Client: How does an antibody grip a surface where greasy side chains sit among charges of both signs? That is the problem posed by this site on the energy transducer TonB from Capnocytophaga.

Target: MKKYILILLTLLFVGFSYAQTEDKKEKTLEELIPPQFKECENINIPENKRFVCFKERLDKHVRDTFKYPEKAIKKKIVGRVDITFCINTDGTITTISVKAPHKLLENEAKRIIESLPTLIPAKDKDGKPTEVAITYPINFYLL

Starting antibody Fv: VH: QVQLQQSGTELVMPGASVKMSCKASGYVFDFYYMHWVKQRPGQGLEWIGSIEPDGFFISHNEKFKGKATLTVDESSSTAYMQLSSLTSEDSAVYFCSRSSFFQPAMAYWGQGTSVTVSS VL: DIVLTQSPAILSVSPGERVSFSCRASQNIKFFFHWYQQRTNESPRLIIKYISKLVSGIPSRFSGSGSGTDFTLSINSVESEDIADYYCQQALESPYTFGGGTKLELK

Predicted complex (target, then binder):
């Protein structure tokens, strides 16, 4: 635990120097500092590693929170739910739109997403917090 | 430099299928959505669909369900679109374009693939 | 589907004039709204993202404004290189839709 904290602080200092060199290319492509889970907060790592960390934590949250609705099990209701949610400037989550085959699946998808912890918000090129939206699929299968 | 290189012009018969490609370079392919957009001669832009690079998430405009099939090959950083059962309505320029996972703005575009379905 | 209505269909202007392009959405799309430029025989080009954020490399004579359902693209002094078709787009929800376009031409 303590060793990882010290390593992270050292990487932040070194990463600042290297990030300035490599960020010139990435800032042109992205123009946005993406949102993050607090566990993924490390600007010194490559953009692909930050994205992988975010995606893995989002997927984990969905898996850990998922509860197949009992009424949907009984009625054998299955399908894909596409949920679009906003990560607000304060890092809170707002559901914008849900495309679901049934209300029971819609309600569970909303519950899962709205139970996300407060995230580190996205920032624009000037470092100002800015809103972003993500569309995420949740599959409801009965094996 | 971000580049989206599309495959060449297609001259095809009605009822045939065509598969076009969009090869990506200059970025990490795995973090961006690839979009496909149709433009008929002298007309506007119409979104066909998008695909995540690992194939986990595919969205289609319902109008193109059954017409367009989107795939990716991560190892070659190439996205594909297949159009089936071609008719004259499918004669158009087809663009690929990229957006990020967090910013659904289509910032980069391929040069377009022209498809002409002969009579 | 969210419908975007662009008006007018054609804008005819002289160089140096100020011009505005209108786009109206059929429902509130918040800030998920973008503008594209397409010159003849070219690919579309993103010029303004999220209503008003000018894309890097786009001249500062371009600006965007609006909110919710009504959006405006402005060019404060038209140059010959600005002759193109202009499209608005919503990116709030699938299917992502474009307006029908406004053609900018010289008088």
């Amino acid at each position: 635990m303590k060793k990882y904290i010290l390593i992270l602080l050292t990487l932040l200092f070194v990463g600042f120097s290297y990030a300035q060199t490599e960020d010139k290319k990435e800032k042109t492509l992205e123009e946005l500092i993406p949102p993050q889970f607090k566990e993924c907060e490390n600007i010194n790592i490559p953009e692909n590693k930050r994205f992988v960390c975010f995606k893995e934590r989002l997927d984990k949250h969905v898996r850990d929170t998922f509860k197949y609705p009992e009424k949907a099990i009984k009625k054998k209701i299955v399908g894909r739910v596409d949920i679009t949610f906003c990560i607000n400037t304060d890092g809170t989550i707002t559901t914008i739109s849900v495309k679901a085959p049934h209300k029971l699946l819609e309600n569970e998808a909303k519950r899962i997403i709205e139970s996300l912890p407060t995230l580190i918000p996205a920032k624009d090129k000037d470092g100002k917090p800015t809103e972003v939206a993500i569309t995420y699929p949740i599959n409801f299968y009965l094996l | 430099q971000v580049q989206l290189q599309q495959s060449g012009t297609e001259l095809v018969m009605p009822g045939a299928s065509v598969k076009m490609s969009c090869k990506a370079s200059g970025y990490v392919f795995d973090f961006y959505y690839m979009h496909w957009v149709k433009q008929r001669p002298g007309q506007g832009l119409e979104w066909i669909g998008s695909i995540e690079p690992d194939g986990f998430f595919i969205s289609h405009n319902e109008k193109f369900k059954g017409k367009a099939t989107l795939t990716v090959d991560e190892s070659s950083s190439t996205a594909y679109m297949q159009l089936s059962s071609l008719t004259s309505e499918d004669s158009a320029v087809y663009f690929c374009s990229r957006s990020s996972f967090f910013q659904p703005a289509m910032a980069y575009w391929g040069q377009g693939t022209s498809v002409t379905v002969s009579s | 589907d969210i419908v975007l209505t662009q008006s007018p269909a054609i804008l005819s202007v002289s160089p140096g004039e100020r011009v505005s392009f209108s786009c109206r959405a059929s429902q509130n799309i918040k800030f998920f709204f973008h503008w594209y430029q397409q010159r003849t025989n070219e690919s579309p080009r993103l010029i303004i993202k999220y209503i008003s954020k000018l894309v890097s490399g786009i001249p500062s004579r371009f600006s965007g404004s609006g909110s919710g359902t009504d959006f405006t693209l402005s060019i404060n002094s038209v140059e010959s290189e600005d002759i193109a078709d202009y499209y608005c787009q919503q990116a709030l929800e699938s299917p992502y839709t474009f307006g029908g376009g406004t053609k900018l031409e010289l008088k």

Consultant: It has to cover nonpolar patches without stranding charges. All structures and outcomes here are computed, not measured. Numbering runs sequentially along each chain; antibody residues are marked heavy or light, and the rest belong to the target.

Client: Heavy Tyr33 grazes Thr135, and light Leu92 rests on Ile96. What's the binding outcome of heavy Y33D + light L92M?

Consultant: A large predicted reduction. The mutant has no reliable docking position, so contacts cannot explain the loss or assign it to either mutation.

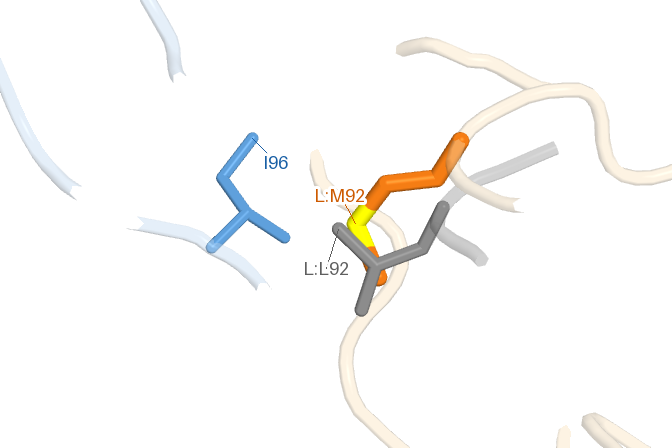
Light L92M near Ile96, with old side chains gray, new ones orange and target residues blue. The close-ups each come from a single predicted structure, whose polar contacts are dashed; the text goes by what most predictions agree on, which may be fewer bonds.

Client: Heavy Phe57 lies against Arg80, Asp82, Thr135 and Pro137. What do you predict for heavy F57M?

Consultant: Complex formation should be about unaffected. Methionine keeps only Pro137, but the antibody resettles and heavy Ser59 hydrogen-bonds to Arg80, perhaps compensating. The parent sequence stays.

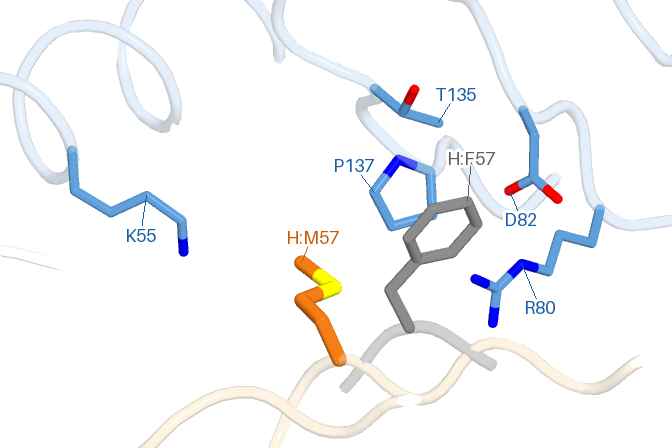
Heavy F57M with Arg80, Asp82, Thr135 and Pro137.

Client: Heavy Ser59 brushes Arg80, and light Ser56 brushes Glu31. Is heavy S59G + light S56D likely to harm binding?

Consultant: No, it is predicted to be neutral. Light Asp56 meets Lys25 and hydrogen-bonds to Thr28. As the complex adjusts, heavy Phe56 gains Tyr136 while heavy Phe57 loses Asp82, possibly an even trade.

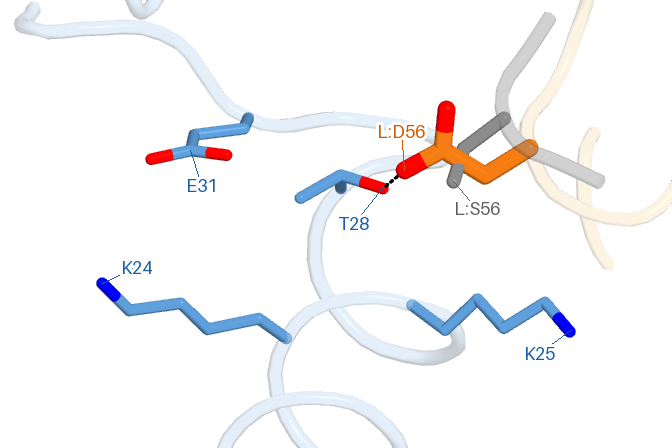
Light S56D with Lys25, Thr28 and Glu31.

Client: Light Ser94 makes a backbone hydrogen bond with Lys99. Does light S94D improve on the parent sequence?

Consultant: No, predicted binding is on a par. The bond disappears and the new carboxylate sits near Asp82. Repositioning may absorb the expected repulsion.

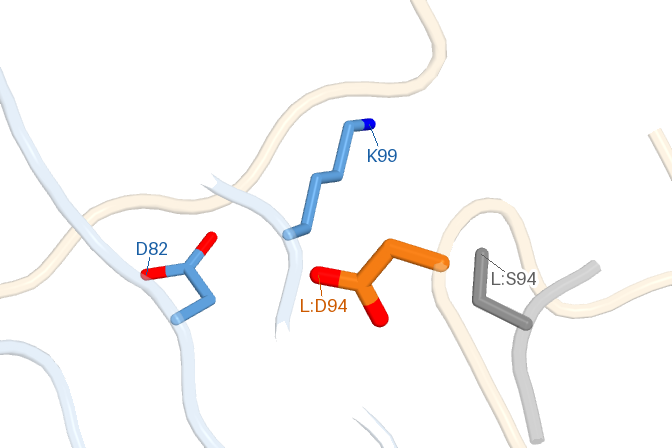
Light S94D with Asp82 and Lys99.

Client: Light Phe32 contacts Ile96 and Ala133, while light Tyr96 skims Thr135. How would affinity compare with light F32Y + Y96W?

Consultant: Lower, by prediction. Light Tyr32 keeps both partners, but light Trp96 finds no lasting one and the antibody moves. Either the added hydroxyl or the larger ring may fit poorly.

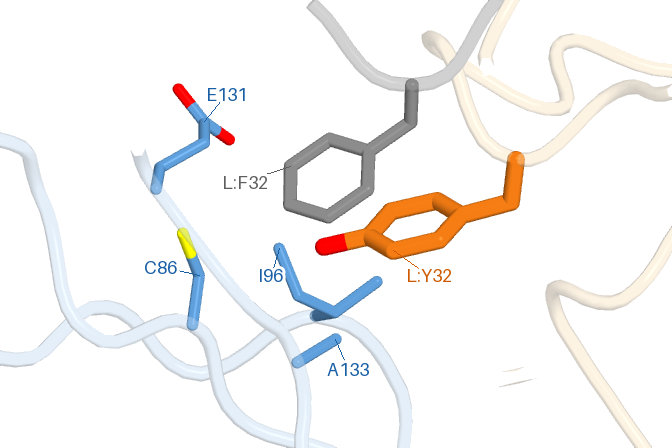
Light F32Y with Ile96 and Ala133.

Client: Heavy Tyr108 only just reaches Thr28. Does heavy Y108W favour binding or disfavour it?

Consultant: Neither, the predictions suggest. With some repositioning, tryptophan grazes Thr28 and Leu29, probably burying too little surface to matter.

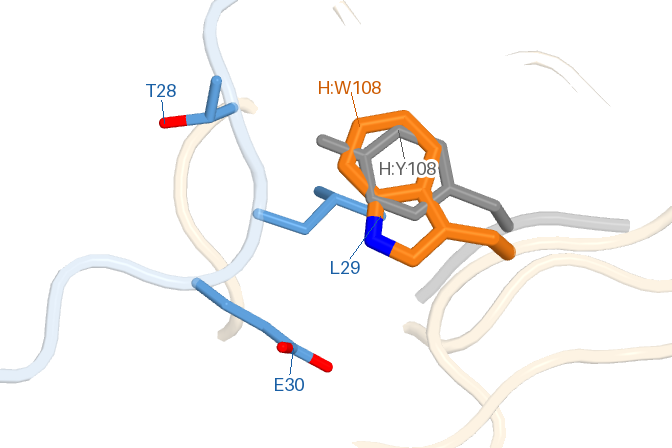
Heavy Y108W with Thr28, Leu29 and Glu30.

Client: Back to heavy Phe57, against Arg80, Asp82, Thr135 and Pro137. What's the outcome of heavy F57H?

Consultant: No meaningful predicted shift. Histidine retains only Pro137, while rearrangement brings hydrogen bonds from heavy Ser59 to Arg80 and from the light Leu92 backbone to Thr84. The phenyl ring seems dispensable.

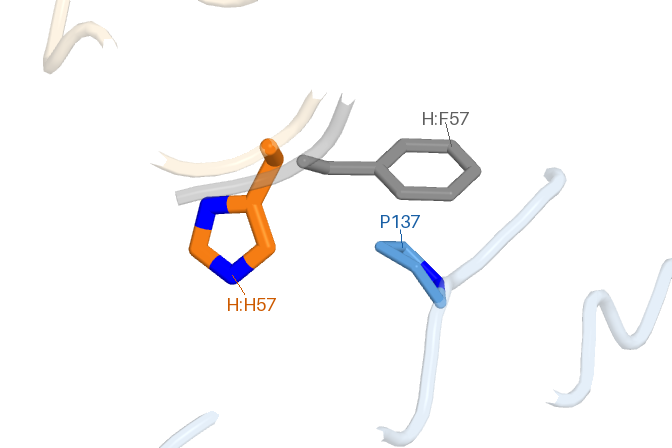
Heavy F57H near Pro137, with the old binder overlaid on the new pose.

Client: Heavy Asp54 has no consistent partner, and heavy Phe57 still has those same neighbours. What do you predict for heavy D54Y + F57D?

Consultant: Complex formation is predicted to be strongly favoured, and this becomes the parent sequence. Heavy Tyr54 lies against Val52 and Lys55 and hydrogen-bonds to Glu56. Heavy Asp57 forms a salt bridge with Arg80 and keeps Pro137.

The antibody also reseats: heavy Ala107 meets Glu30, light Lys49 bonds to the Leu29 backbone, and the light Leu92 backbone bonds to Thr84. Reaching the helix and giving Arg80 a polar partner may both help, but their shares cannot be separated.

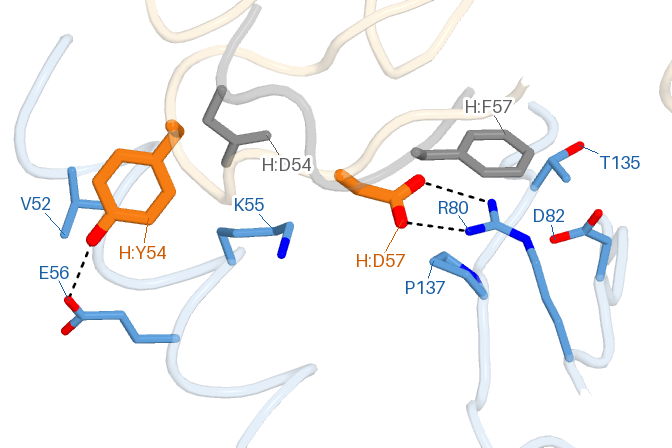
Heavy D54Y + F57D with Val52, Lys55, Glu56, Arg80 and Pro137.

Client: Heavy Phe101 nestles against Phe51, Phe54, Lys55 and Ile134; light Tyr96 skims Thr135. Is heavy F101L + light Y96F likely to be harmful?

Consultant: Yes, very harmful in the predictions. Heavy Leu101 keeps only Phe51, and light Phe96 makes no stable contact. The displaced antibody loses its heavy Glu52 salt bridge and the heavy Ala107 and light Lys49 contacts. Leucine may underfill the aromatic patch, though the light mutation could contribute.

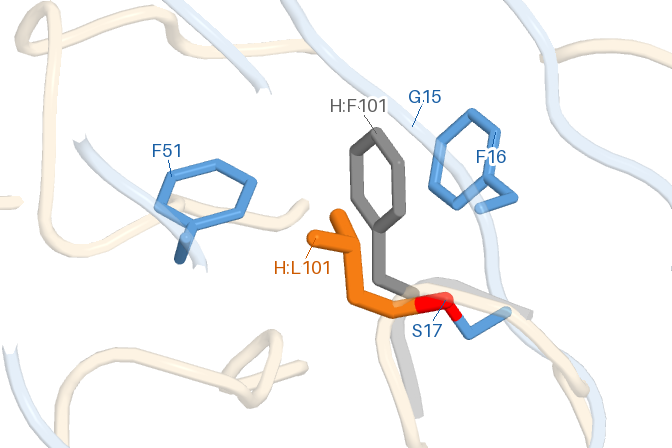
Heavy F101L with Phe51, the old binder overlaid on the new pose.

Client: Heavy Glu52 makes that salt bridge with Lys55. Does heavy E52F bind better than the parent sequence?

Consultant: Yes, predicted binding improves, and the mutation is kept. The new ring rests on Phe51. Covering that hydrophobic surface is probably worth more than an ion pair competing with water.

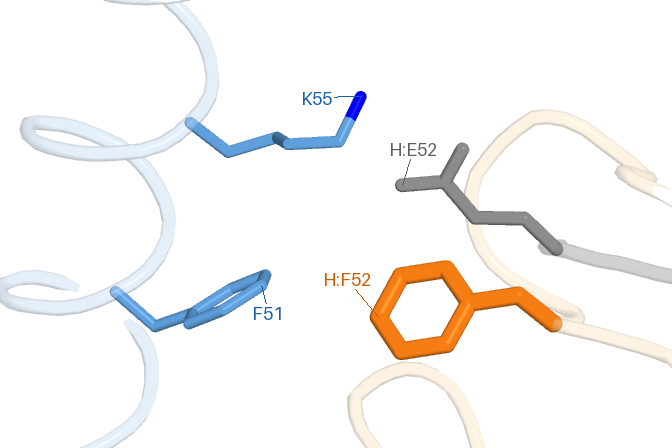
Heavy E52F with Phe51 and Lys55.

Client: Heavy Phe102 sits among Pro34, Pro35, Phe51, Phe54, Val132 and Ile134, while light Phe31 grazes Glu131. How would affinity compare with heavy F102R + light F31H?

Consultant: Predicted affinity is far lower. Heavy Arg102 touches Leu32 and Pro34 and bonds to the Leu32 backbone; light His31 leans on Glu131. The antibody moves, gaining light-chain salt bridges to Lys99 and Glu131 but losing the one to Arg80. A charge probably suits the greasy pocket badly, although neither mutation is isolated.

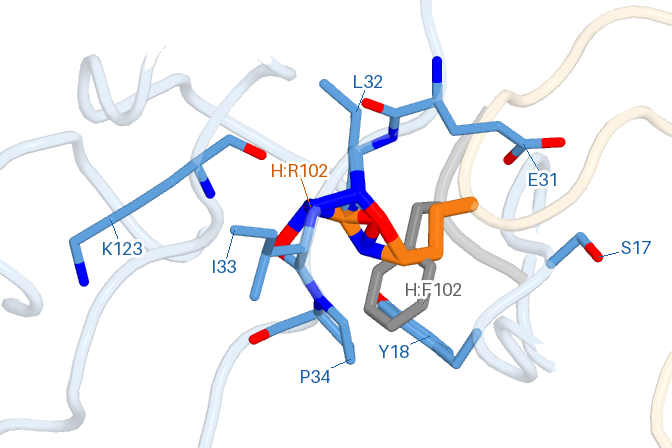
Heavy F102R with Leu32 and Pro34, the old binder overlaid on the new pose.

Client: Heavy Pro104 makes no lasting contact, and light Lys30 lies along Ile96. Does heavy P104L + light K30H favour binding?

Consultant: It is predicted to favour it, so both join the parent sequence. Heavy Leu104 grazes Thr135, light His30 keeps Ile96, and light Lys49 gains a bond to the Glu30 backbone. These small changes explain little; replacing proline might help the loop settle, but either mutation could be responsible.

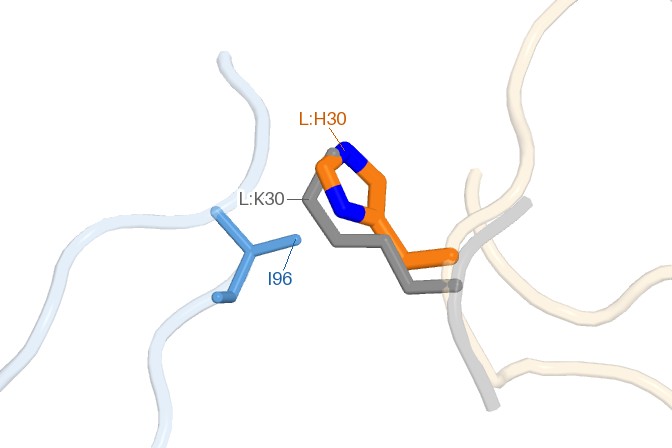
Light K30H beside Ile96.

Client: With heavy Leu104 just reaching Thr135, what's the outcome of heavy L104Y?

Consultant: A predicted reduction. Tyrosine finds no steady partner, heavy Gln103 loses Glu30, and light Lys49 loses its bond to that residue's backbone. The bulkier ring may disturb the neighbouring contacts.

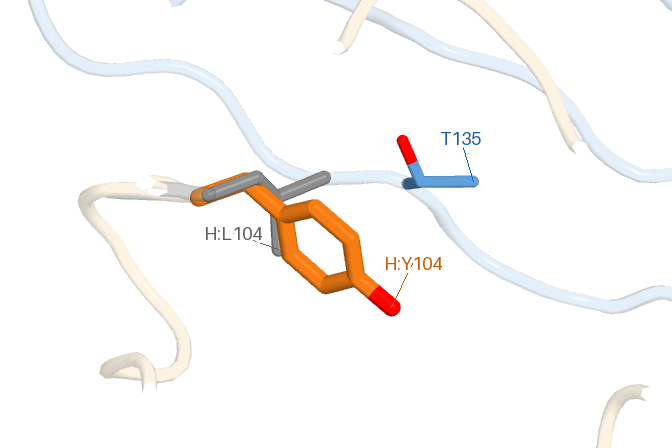
Heavy L104Y near Thr135.

Client: Heavy Asp57 pairs with Arg80. What do you predict for heavy D57N?

Consultant: Complex formation should be about unchanged, so aspartate stays. Asparagine hydrogen-bonds to Arg80, as does heavy Ser59, and light Lys53 bonds to Thr130. Neutral polar contacts can apparently replace the salt bridge.

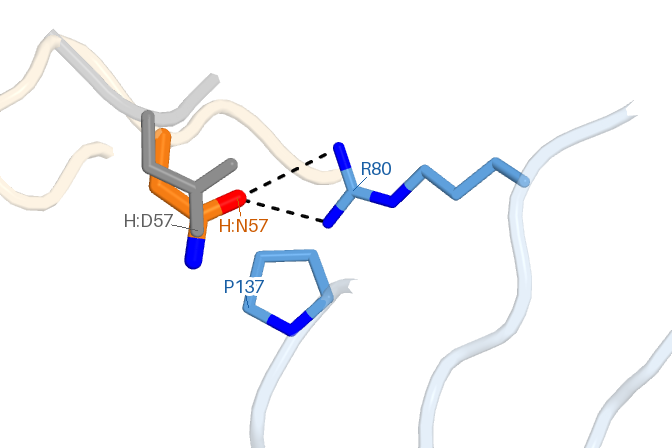
Heavy D57N with Arg80 and Pro137.

Client: Heavy Ser100 touches Glu30, and light Ser94 bonds through its backbone to Lys99. Is heavy S100Y + light S94E likely to be harmful?

Consultant: Yes, harm is predicted. Heavy Tyr100 contacts Glu30 and Leu32, while light Glu94 keeps the bond but approaches Asp82. Repulsion is plausible, yet aspartate there was tolerated earlier, so the tyrosine's bulk may matter.

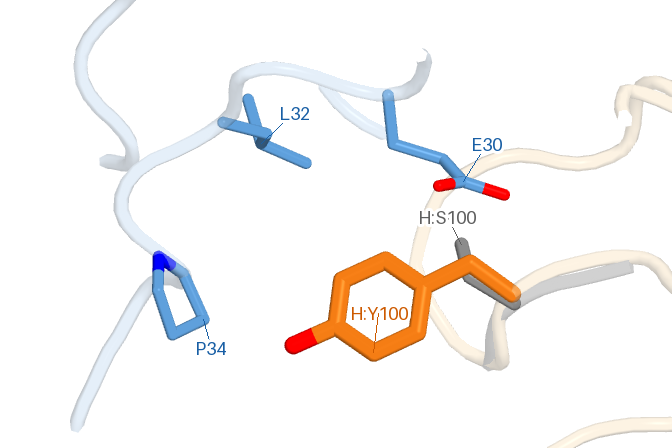
Heavy S100Y with Glu30, Leu32 and Pro34.

Client: Heavy Tyr54 contacts Val52 and Lys55 and bonds to Glu56. Does heavy Y54Q improve binding?

Consultant: No, it is predicted to be on a par, and tyrosine stays. Glutamine trades those contacts for a hydrogen bond to Lys55. Reaching the helix with a polar group may matter more than having a ring.

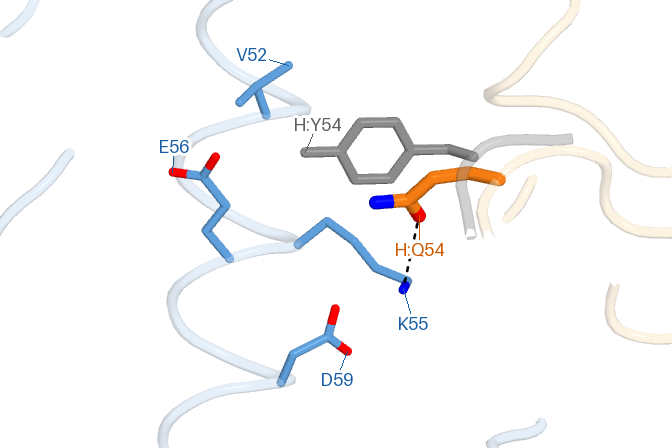
Heavy Y54Q with Val52, Lys55 and Glu56.

Client: Heavy Arg98 forms a salt bridge with Glu30, and heavy Phe102 fills its pocket, now including Leu32. How would affinity compare with heavy R98H + F102V?

Consultant: Much lower, as modelled. Heavy His98 merely brushes Leu29. Heavy Val102 keeps Pro35, Phe51, Val132 and Ile134 but loses Leu32, Pro34 and Phe54, and the antibody slides, taking heavy Phe52 off Phe51. The broken ion pair and the underfilled pocket are both plausible causes.

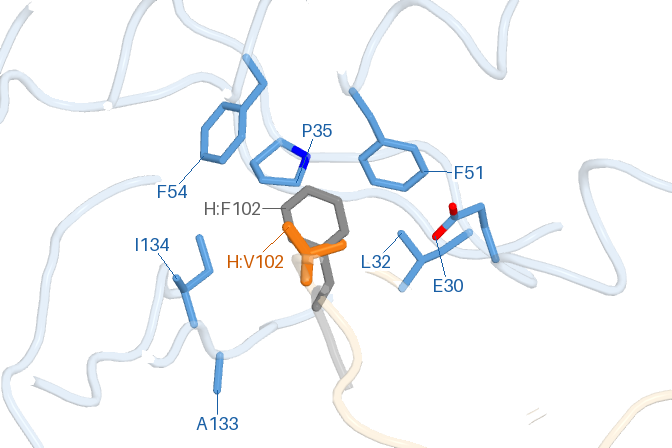
Heavy F102V with Leu32, Pro35, Phe51, Phe54 and Ile134.

Client: Which design comes out best overall?

Consultant: The one carrying heavy E52F + D54Y + F57D + P104L and light K30H. It is predicted to bind far better than the start, with a confidently modelled interface.

Final sequence: VH: QVQLQQSGTELVMPGASVKMSCKASGYVFDFYYMHWVKQRPGQGLEWIGSIFPYGFDISHNEKFKGKATLTVDESSSTAYMQLSSLTSEDSAVYFCSRSSFFQLAMAYWGQGTSVTVSS VL: DIVLTQSPAILSVSPGERVSFSCRASQNIHFFFHWYQQRTNESPRLIIKYISKLVSGIPSRFSGSGSGTDFTLSINSVESEDIADYYCQQALESPYTFGGGTKLELK

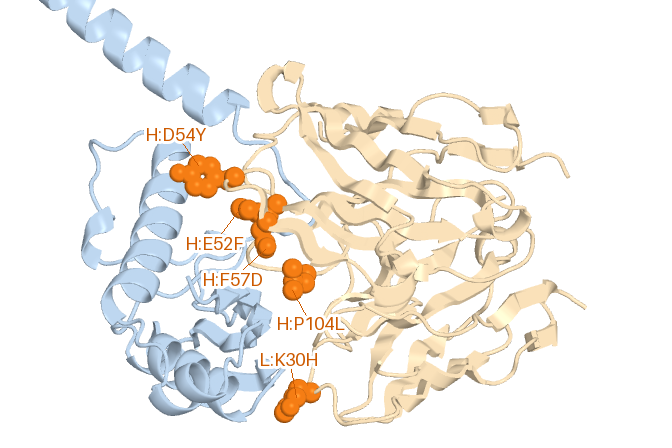
The final complex, with the target pale blue, the antibody pale orange and mutated side chains as orange spheres.

Client: So what does this target want from a binder?

Consultant: The predictions favour an aromatic core: heavy Phe101 and Phe102 against Phe51, Phe54 and Ile134, with heavy Phe31 and Phe52 also covering Phe51. Around it they favour a side chain that reaches the helix and hydrogen-bonds at heavy 54, tyrosine or glutamine, and a polar partner for Arg80 at heavy 57, aspartate or asparagine.

Heavy Arg98, heavy Gln103 and light Lys49 hold the loop around Glu30, while light His30 and Phe32 cover Ile96. Leucine is preferred to tyrosine at heavy 104.

The predictions argue against shrinking heavy Phe101 or Phe102, or charging the latter, though that evidence comes from paired mutations. They also discourage chasing salt bridges for their own sake: beside Phe51, a hydrophobic ring does better.